Reshaping an antibody Fv against a DUF4325 domain-containing protein

The target, a DUF4325 domain-containing protein from Bradyrhizobium, had this sequence: MTTVIDIGRDFSRTPGGRLISDGPFSGQLFRDRTLAPALKDAVARGEKVTVVLDGPRGYLSSFLEEAFGGLVRFRVFDQKQLSGALEIVARDPFYEPYKRLALRYISEAKPSAIAAG

The starting antibody Fv was: VH: EVQLQESGPSLVKPSQTLSLTCSVTGDSITRGIWSWIRKFPGNKLEYMGYILVDRFTGYHPSLKSRISITRDTSKNQYYLQLNSVTTEDTATYYCARIPLDYWGQGTSVTVSS VL: DIVLTQSPATLSVTPGDSVSLSCRASQSVRIFLHWYQQKSHESPRLLIKYAKNLDSGIPSRFSGSGSGTDFTLSINSVETEDFGMYFCQQSRGGLYTFGGGTKLEIK

In silico complex, binder last:
């Protein structure tokens, strides 16, 4: 079984910026409330999480970096775990650049010396 | 309302660099994907490329060695640079927001010796 | 590249006629085919998105159909304001491409 997180339907059609302190529907909020818990559950069961990017009018790069790169930066998962457990989907090609950017943030992220809470 | 406006020279000599500016009002270029399109004499449209963030761009393969799209978020502007132009680069240049729902007025550029 | 071939190149009609414009893709673009109108001295205007969906404010005399490789733009009872160029554009690939255009002109 695969858990599906549809950002536009299940989170926000207007995703915000990086941190909860920056405003509503932040990348931090999405990671901490929705994405990381689903990934932890899926890894424990040998399953995948599919994140669908369609729906929102667009994404701020800070949202994508915090939500996806932040998984690695805060040592929630490493890139190997994410390649096995996370699938990012752009059904409409309009979202394909956002998918590639999110994947780039994952691949380029370096674990922080300060562990995430 | 979202408005885009192109500006730059109307005449460029062969081998020089064509530089154009798109000024955006009514929307922030930090949201979305912003593009350049050109229309050749004879009504052929060519999608040139886009910018999502600094150094995250996608370019037409025939242009990839000569094209650069950059932005300045403090001015809410993005830019086209096309190096080593020839007379075949003579066209009307448009800036447009993806998914091509808002276009600038277009600016005519002639490449001539 | 996904090549879009529009036909006819020119279509001469009298106001009130109904017309169909063809766009054919070199490979499937599924539903990711869009139609634009461009009048003299104007920028392109989005008419139809995703093969058949009218953009906001577009008169109902315009309609689109097709999927895959074969697409049609229809104008039911052409009005004098409709004369100009019509382009199809595909967004299936990472590189958008346009058709060569159909000129709709008064007979």
């Amino acid at each position: 079984m695969t858990t599906v997180i549809d950002i536009g339907r299940d989170f926000s059609r207007t995703p915000g910026g990086r941190l909860i302190s920056d405003g509503p529907f932040s990348g931090q909020l999405f990671r901490d409330r929705t994405l990381a818990p689903a990934l932890k559950d899926a890894v424990a069961r040998g399953e995948k999480v599919t994140v669908v990017l369609d729906g929102p009018r667009g994404y701020l790069s800070s949202f994508l970096e915090e939500a996806f790169g932040g998984l690695v930066r805060f040592r929630v998962f490493d890139q190997k775990q994410l390649s096995g457990a996370l699938e990012i989907v752009a059904r409409d090609p309009f979202y394909e650049p956002y998918k590639r950017l999110a994947l780039r943030y994952i691949s380029e992220a370096k674990p922080s010396a300060i562990a995430a809470g | 309302e979202v408005q885009l406006q192109e500006s730059g020279p109307s005449l460029v000599k062969p081998s020089q660099t064509l530089s154009l500016t798109c000024s955006v009002t009514g929307d922030s270029i930090t949201r979305g994907i912003w593009s350049w399109i050109r229309k050749f004499p004879g009504n052929k449209l060519e999608y040139m490329g886009y910018i999502l963030v600094d150094r995250f761009t996608g370019y037409h393969p025939s242009l990839k060695s000569r094209i650069s799209i950059t932005r300045d978020t403090s001015k809410n502007q993005y830019y086209l640079q096309l190096n080593s132009v020839t007379t075949e680069d003579t066209a009307t240049y448009y800036c447009a927001r993806i998914p091509l729902d808002y276009w600038g007025q277009g600016t005519s550029v002639t490449v001539s010796s | 590249d996904i090549v879009l071939t529009q036909s006819p190149a020119t279509l001469s009609v009298t106001p009130g006629d109904s017309v169909s414009l063809s766009c054919r893709a070199s490979q499937s673009v599924r539903i990711f085919l869009h139609w634009y109108q461009q009048k003299s001295h104007e920028s392109p205007r989005l008419l139809i998105k995703y093969a058949k969906n009218l953009d906001s404010g577009i008169p109902s005399r315009f309609s689109g159909s097709g999927s895959g490789t074969d697409f049609t733009l229809s104008i039911n009872s052409v009005e004098t304001e409709d004369f100009g160029m019509y382009f199809c554009q595909q967004s299936r690939g990472g590189l958008y491409t346009f058709g060569g255009g159909t000129k709709l002109e008064i007979k």

The site comprised helical residues S61, P93 to Y95, P97, Y98, R100, L101 and R104, and loop residues T14 to G16, R57 to L60, R91 and D92. Antibody residues are marked HC (heavy chain) or LC (light chain) and numbered sequentially along each chain; unmarked residues are the target's. Every structure and every effect on binding here was computed, so these are informed guesses and not measurements. Each round began from the running best and was compared with it.

Round 1. We begin with LC F32Y, in CDR-L1, where the phenylalanine rested against D92 and P93. The result was a better predicted binder and became the running best. Tyrosine kept the same partners. Its hydroxyl may suit these partly polar surroundings, although no new hydrogen bond appeared to explain the gain.

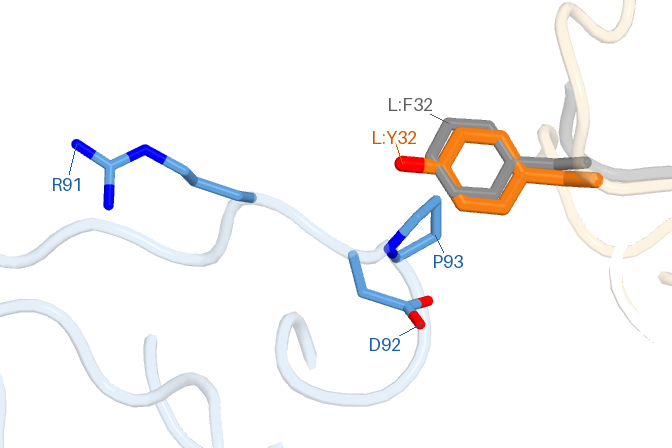
LC F32Y beside target R91, D92 and P93, with the old side chain in gray, the new one in orange and the target in blue. The close-ups each come from a single predicted structure, whose polar contacts are dashed; the text goes by what most predictions agree on, which may be fewer bonds.

Round 2. Next came HC G32S + Y50L + R97M. HC G32 grazed Y59 and Y98, HC Y50 lay on P97 and hydrogen-bonded to R100, and HC R97 sat near the likewise positive R57. The modelled interface deteriorated sharply, and the changes were dropped. No reliable binding arrangement emerged, so there were no new contacts to read. Leucine cannot make the tyrosine's hydrogen bond, but any of the three changes could have been responsible.

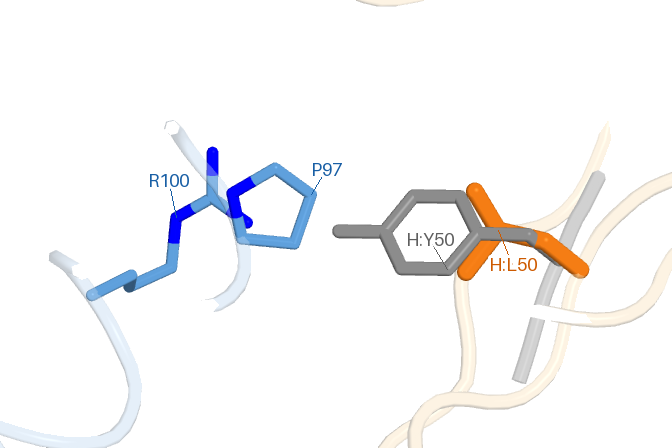
HC Y50L with target P97 and R100.

Round 3. HC Y50W + LC Y50N replaced two tyrosines, the HC one touching P97 and R100, the LC one lying against D92 and hydrogen-bonding to it. This was a far poorer predicted binder and was set aside. Tryptophan still covered P97 but made no bond to R100, while the short asparagine hardly reached D92. Losing these hydrogen bonds probably mattered, though the cost could not be divided between them.

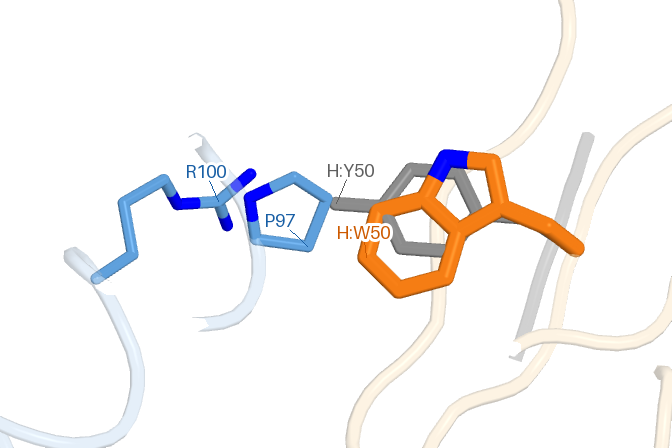
HC Y50W with target P97 and R100.

Round 4. HC G32N gave a side chain to the CDR-H1 glycine that skimmed Y59 and Y98. On its own it made the modelled interface much worse, and glycine stayed. Asparagine only brushed R57 and Y98, which explains little. The loop may need glycine's small size or backbone freedom, a reading that would also fit the serine in round 2.

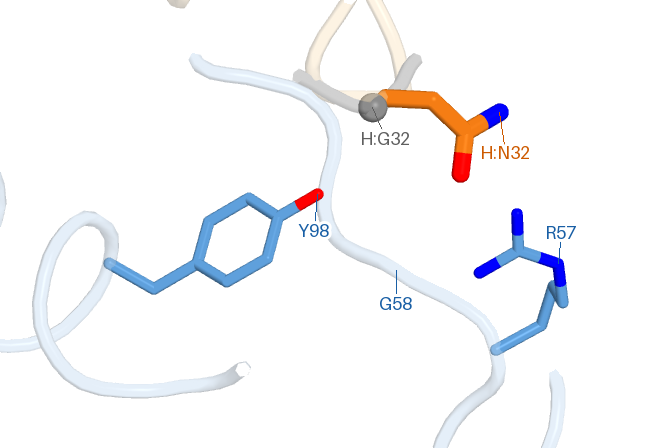
HC G32N near target R57, G58 and Y98.

Round 5. HC R97K altered the CDR-H3 arginine that faced the positive charge of R57. Predicted binding was about the same, so the running best stood. Lysine had no persistent contact with the target, suggesting that the nearness of the two arginines had cost little.

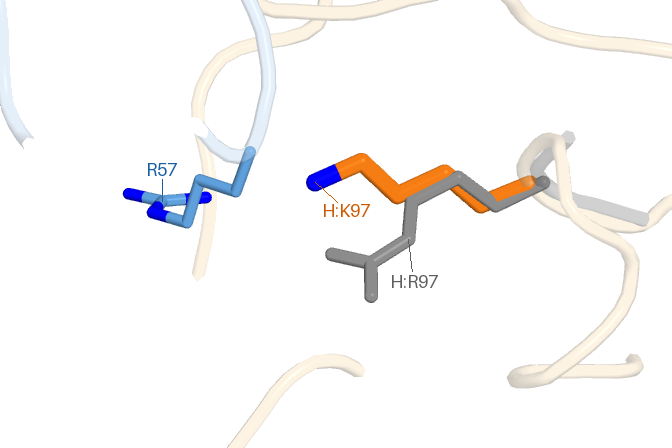
HC R97K with target R57.

Round 6. LC Y32K + Y50I exchanged the tyrosine resting on D92 and P93 and the one hydrogen-bonded to D92. The pair gave a much poorer predicted binder and was discarded. The complex could no longer be modelled with confidence. Lysine might in principle pair with an aspartate, but removing both rings probably took away the surface that cradled this spot.

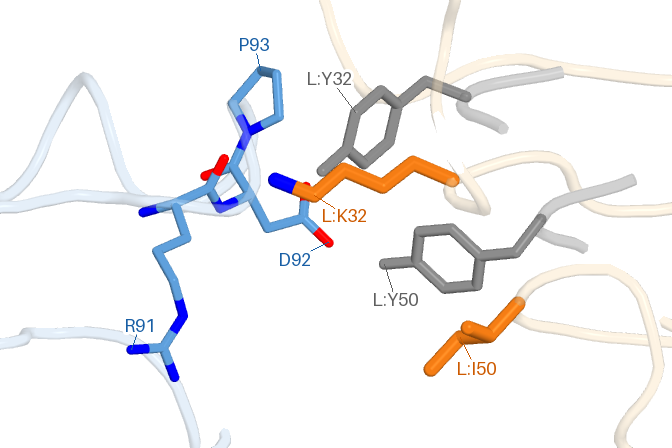
LC Y32K + Y50I with target R91, D92 and P93.

Round 7. LC Y50D changed only the CDR-L2 tyrosine that bonded to D92. The modelled interface deteriorated severely, and the tyrosine was retained. Aspartate put a negative charge beside D92, and elsewhere HC Y50 lost its contact with P97. Repulsion probably contributed, but asparagine, isoleucine and aspartate all lacked the long aromatic hydrogen-bond donor, the simplest common explanation.

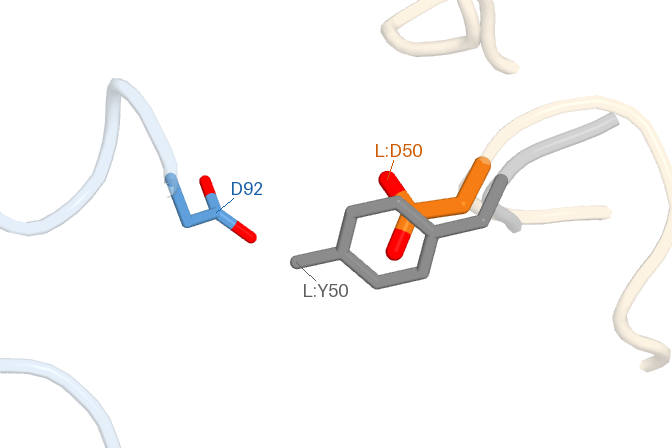
LC Y50D with target D92.

Round 8. In CDR-L3, LC R92I replaced an arginine that only grazed P93. The prediction hardly moved, and the change was not kept. Isoleucine was just as peripheral. Elsewhere R57 lost both a salt bridge to HC D27 and its like-charge neighbour HC R31, effects that may have offset each other.

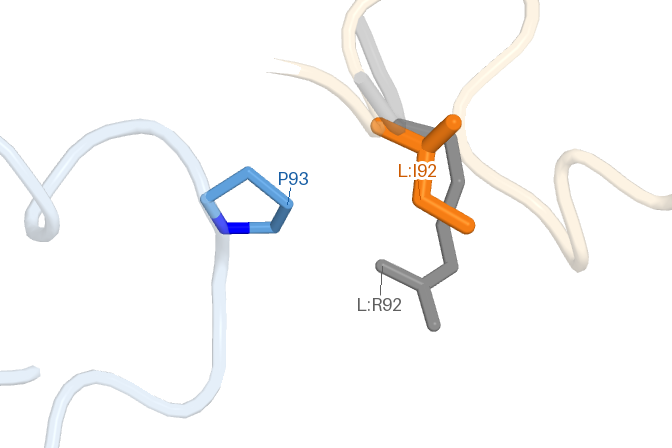
LC R92I with target P93.

Round 9. HC T30R + LC R92Q involved two fringe residues, the threonine lightly touching Y59, L60 and S61, and the arginine P93. Here the modelled interface improved, and both changes entered the running best. The new side chains made the same faint contacts, leaving the gain unexplained and neither change with individual credit.

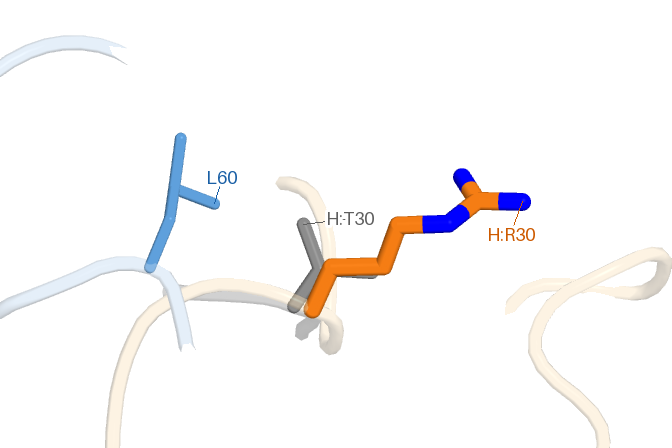
HC T30R with target L60.

Round 10. HC L52V + LC S91V changed a CDR-H2 leucine nestled against P97, Y98 and L101, and a CDR-L3 serine at the edge of P93. The design was a far poorer predicted binder and went no further. HC V52 scarcely reached the leucine's partners, and HC V53 lost L101. LC V91 did press on P93, and LC Y32 gained R91. Underfilling the hydrophobic patch was a plausible cause, though crowding by LC V91 could not be excluded.

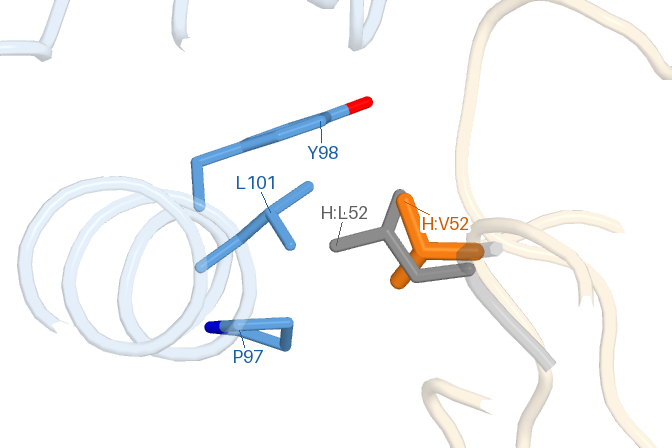
HC L52V with target P97, Y98 and L101.

Round 11. LC S91A removed the hydroxyl from that same serine beside P93. The modelled interface was essentially unchanged, and serine remained. Alanine touched P93 just as lightly, so the hydroxyl appeared dispensable.

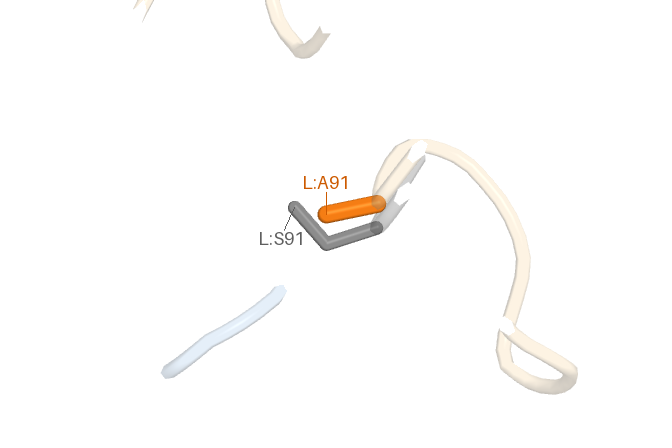
LC S91A, with no target residue near enough to be drawn.

Round 12. HC I98H + P99R + LC G93S replaced two CDR-H3 residues that leaned on F94 and a glycine with no lasting target contact. This was neither a better nor a poorer predicted binder, and it was not adopted. Both new HC residues kept F94, and HC R99 added a hydrogen bond to Y95. LC S93 stayed clear of the target, while HC R31 lost its packing against R57, perhaps cancelling the benefit.

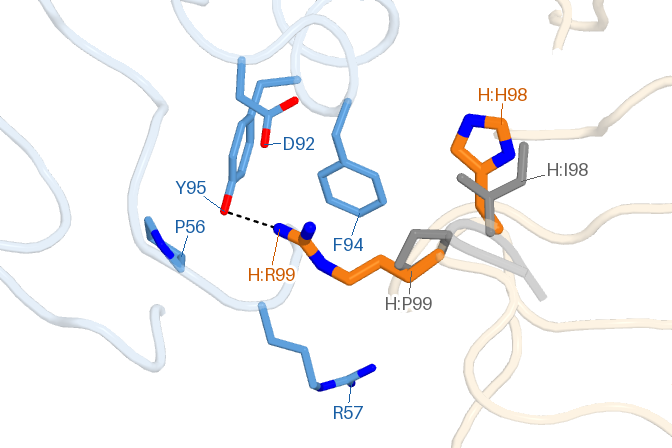
HC I98H + P99R with target P56, R57, D92, F94 and Y95.

Round 13. HC V53T + I98H + P99R combined the same replacements beside F94 with a change to the valine resting on L101. The outcome was a better predicted binder, and all three were carried forward. HC H98 and HC R99 lay against F94, and the arginine now formed a salt bridge with D92 as well as bonding to Y95. HC T53 only skimmed S61 and L101, and HC Y50 lost its packing on P97. The salt bridge was an attractive explanation, but the same pair had not produced it in round 12, so the credit belonged to the combination.

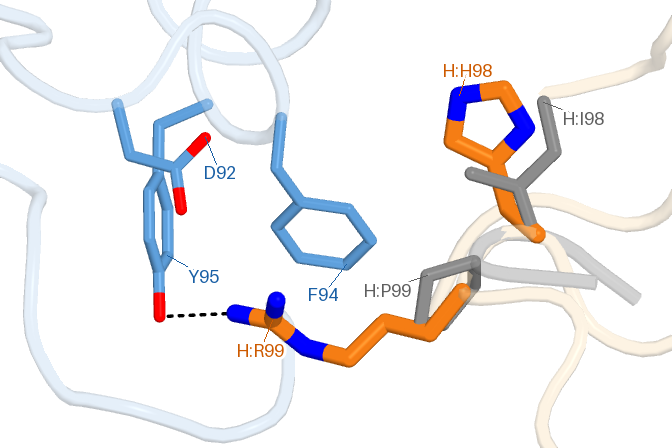
HC I98H + P99R with target D92, F94 and Y95.

Round 14. HC I33L + LC S91R altered the CDR-H1 isoleucine spanning P97 and Y98, and the serine near P93. The modelled interface deteriorated, and the running best held. Leucine kept P97 but lost Y98, and R57 parted from HC D27 and HC R31. Meanwhile LC R91 reached F94, LC Y32 gained R91, and HC Y50 regained P97. The Fv seemed to have shifted, through either leucine's different branching or arginine's bulk.

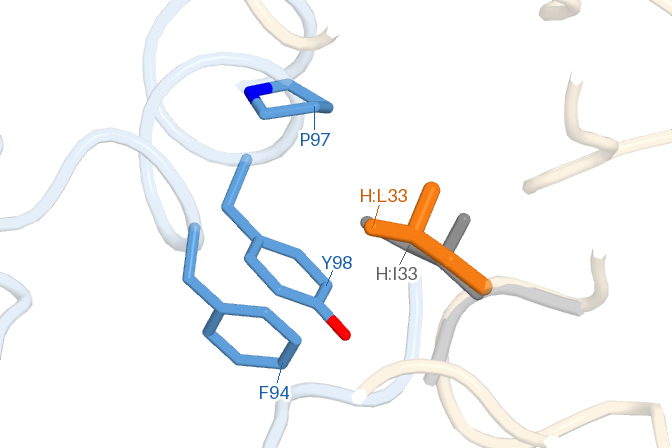
HC I33L with target F94, P97 and Y98.

Round 15. HC L52Y + R55K changed the leucine on P97, Y98 and L101, and an arginine joined to R104 by a backbone hydrogen bond. Predicted binding stayed about level, so neither was kept. Tyrosine gave up P97 but contacted Y59, S61, L64, Y98 and L101, and hydrogen-bonded to the Y59 backbone. Lysine preserved the bond to R104, while HC R31 stopped packing on R57. The patch apparently accepted a larger residue without rewarding it.

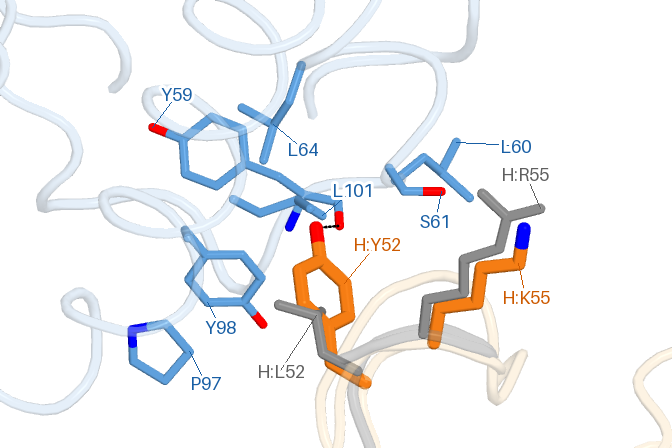
HC L52Y + R55K with target Y59, L60, S61, L64, P97, Y98 and L101.

Round 16. HC L52G + R99F + LC S91P replaced that leucine, the arginine engaging D92, F94 and Y95, and the serine beside P93. A far poorer predicted binder resulted, and it was rejected. Glycine made no stable contact, phenylalanine lay on F94 and Y95 without the polar bonds, and HC R55 lost R104. Proline met P93 and F94, HC T53 and HC D54 settled on S61, and HC D54 bonded to Y105. These additions apparently could not make up for the vacated patch and missing salt bridge, though no single cause was isolated.

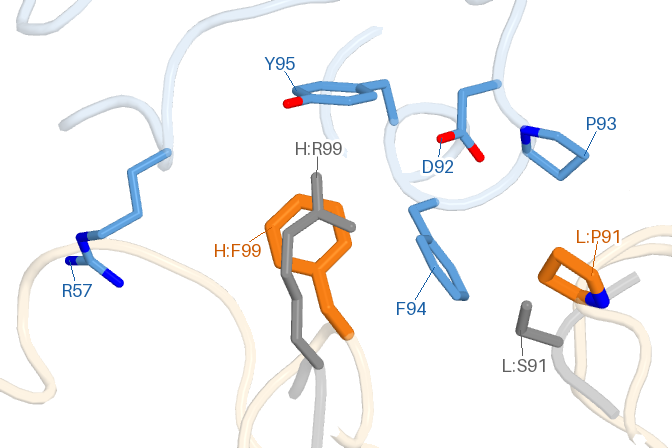
HC R99F + LC S91P with target R57, D92, P93, F94 and Y95.

The best design overall came from round 13. It carried HC T30R + V53T + I98H + P99R and LC F32Y + R92Q, and was a far better predicted binder than the start, with a confidently modelled interface.

Its sequence was: VH: EVQLQESGPSLVKPSQTLSLTCSVTGDSIRRGIWSWIRKFPGNKLEYMGYILTDRFTGYHPSLKSRISITRDTSKNQYYLQLNSVTTEDTATYYCARHRLDYWGQGTSVTVSS VL: DIVLTQSPATLSVTPGDSVSLSCRASQSVRIYLHWYQQKSHESPRLLIKYAKNLDSGIPSRFSGSGSGTDFTLSINSVETEDFGMYFCQQSQGGLYTFGGGTKLEIK

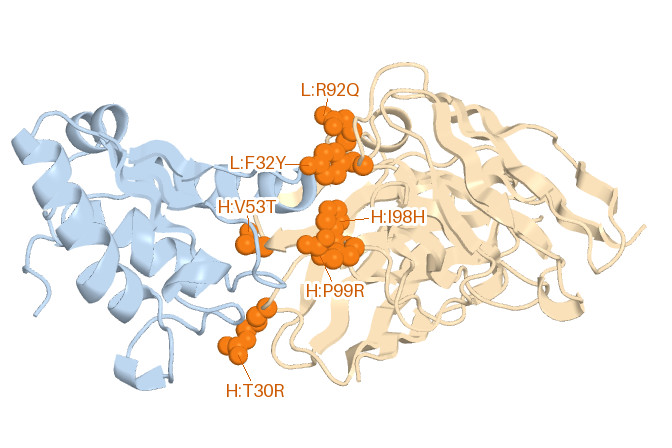
The final complex, with the target in pale blue, the Fv in pale orange and side chains that differ from the start as orange spheres.

So what did this target want? Around D92 and P93, the predictions favored tyrosines at LC 32 and LC 50, the latter donating a hydrogen bond. The best design also set HC H98 against F94 and used HC R99 to reach D92, F94 and Y95. Along P97, Y98 and L101, the predictions favored hydrophobic cover from HC I33 and a residue of at least leucine's size at HC 52, with HC Y50 bonding to R100. HC F56 on that helix, and HC D27 and HC R31 by R57, also made contacts but were never varied.

The predictions argued against an acid facing D92, replacing either Y50, or giving HC G32 a side chain. Shrinking HC 52 and enlarging LC 91 appeared only in poorer designs, though always alongside other changes. Additional contacts alone were no guarantee of better predicted binding.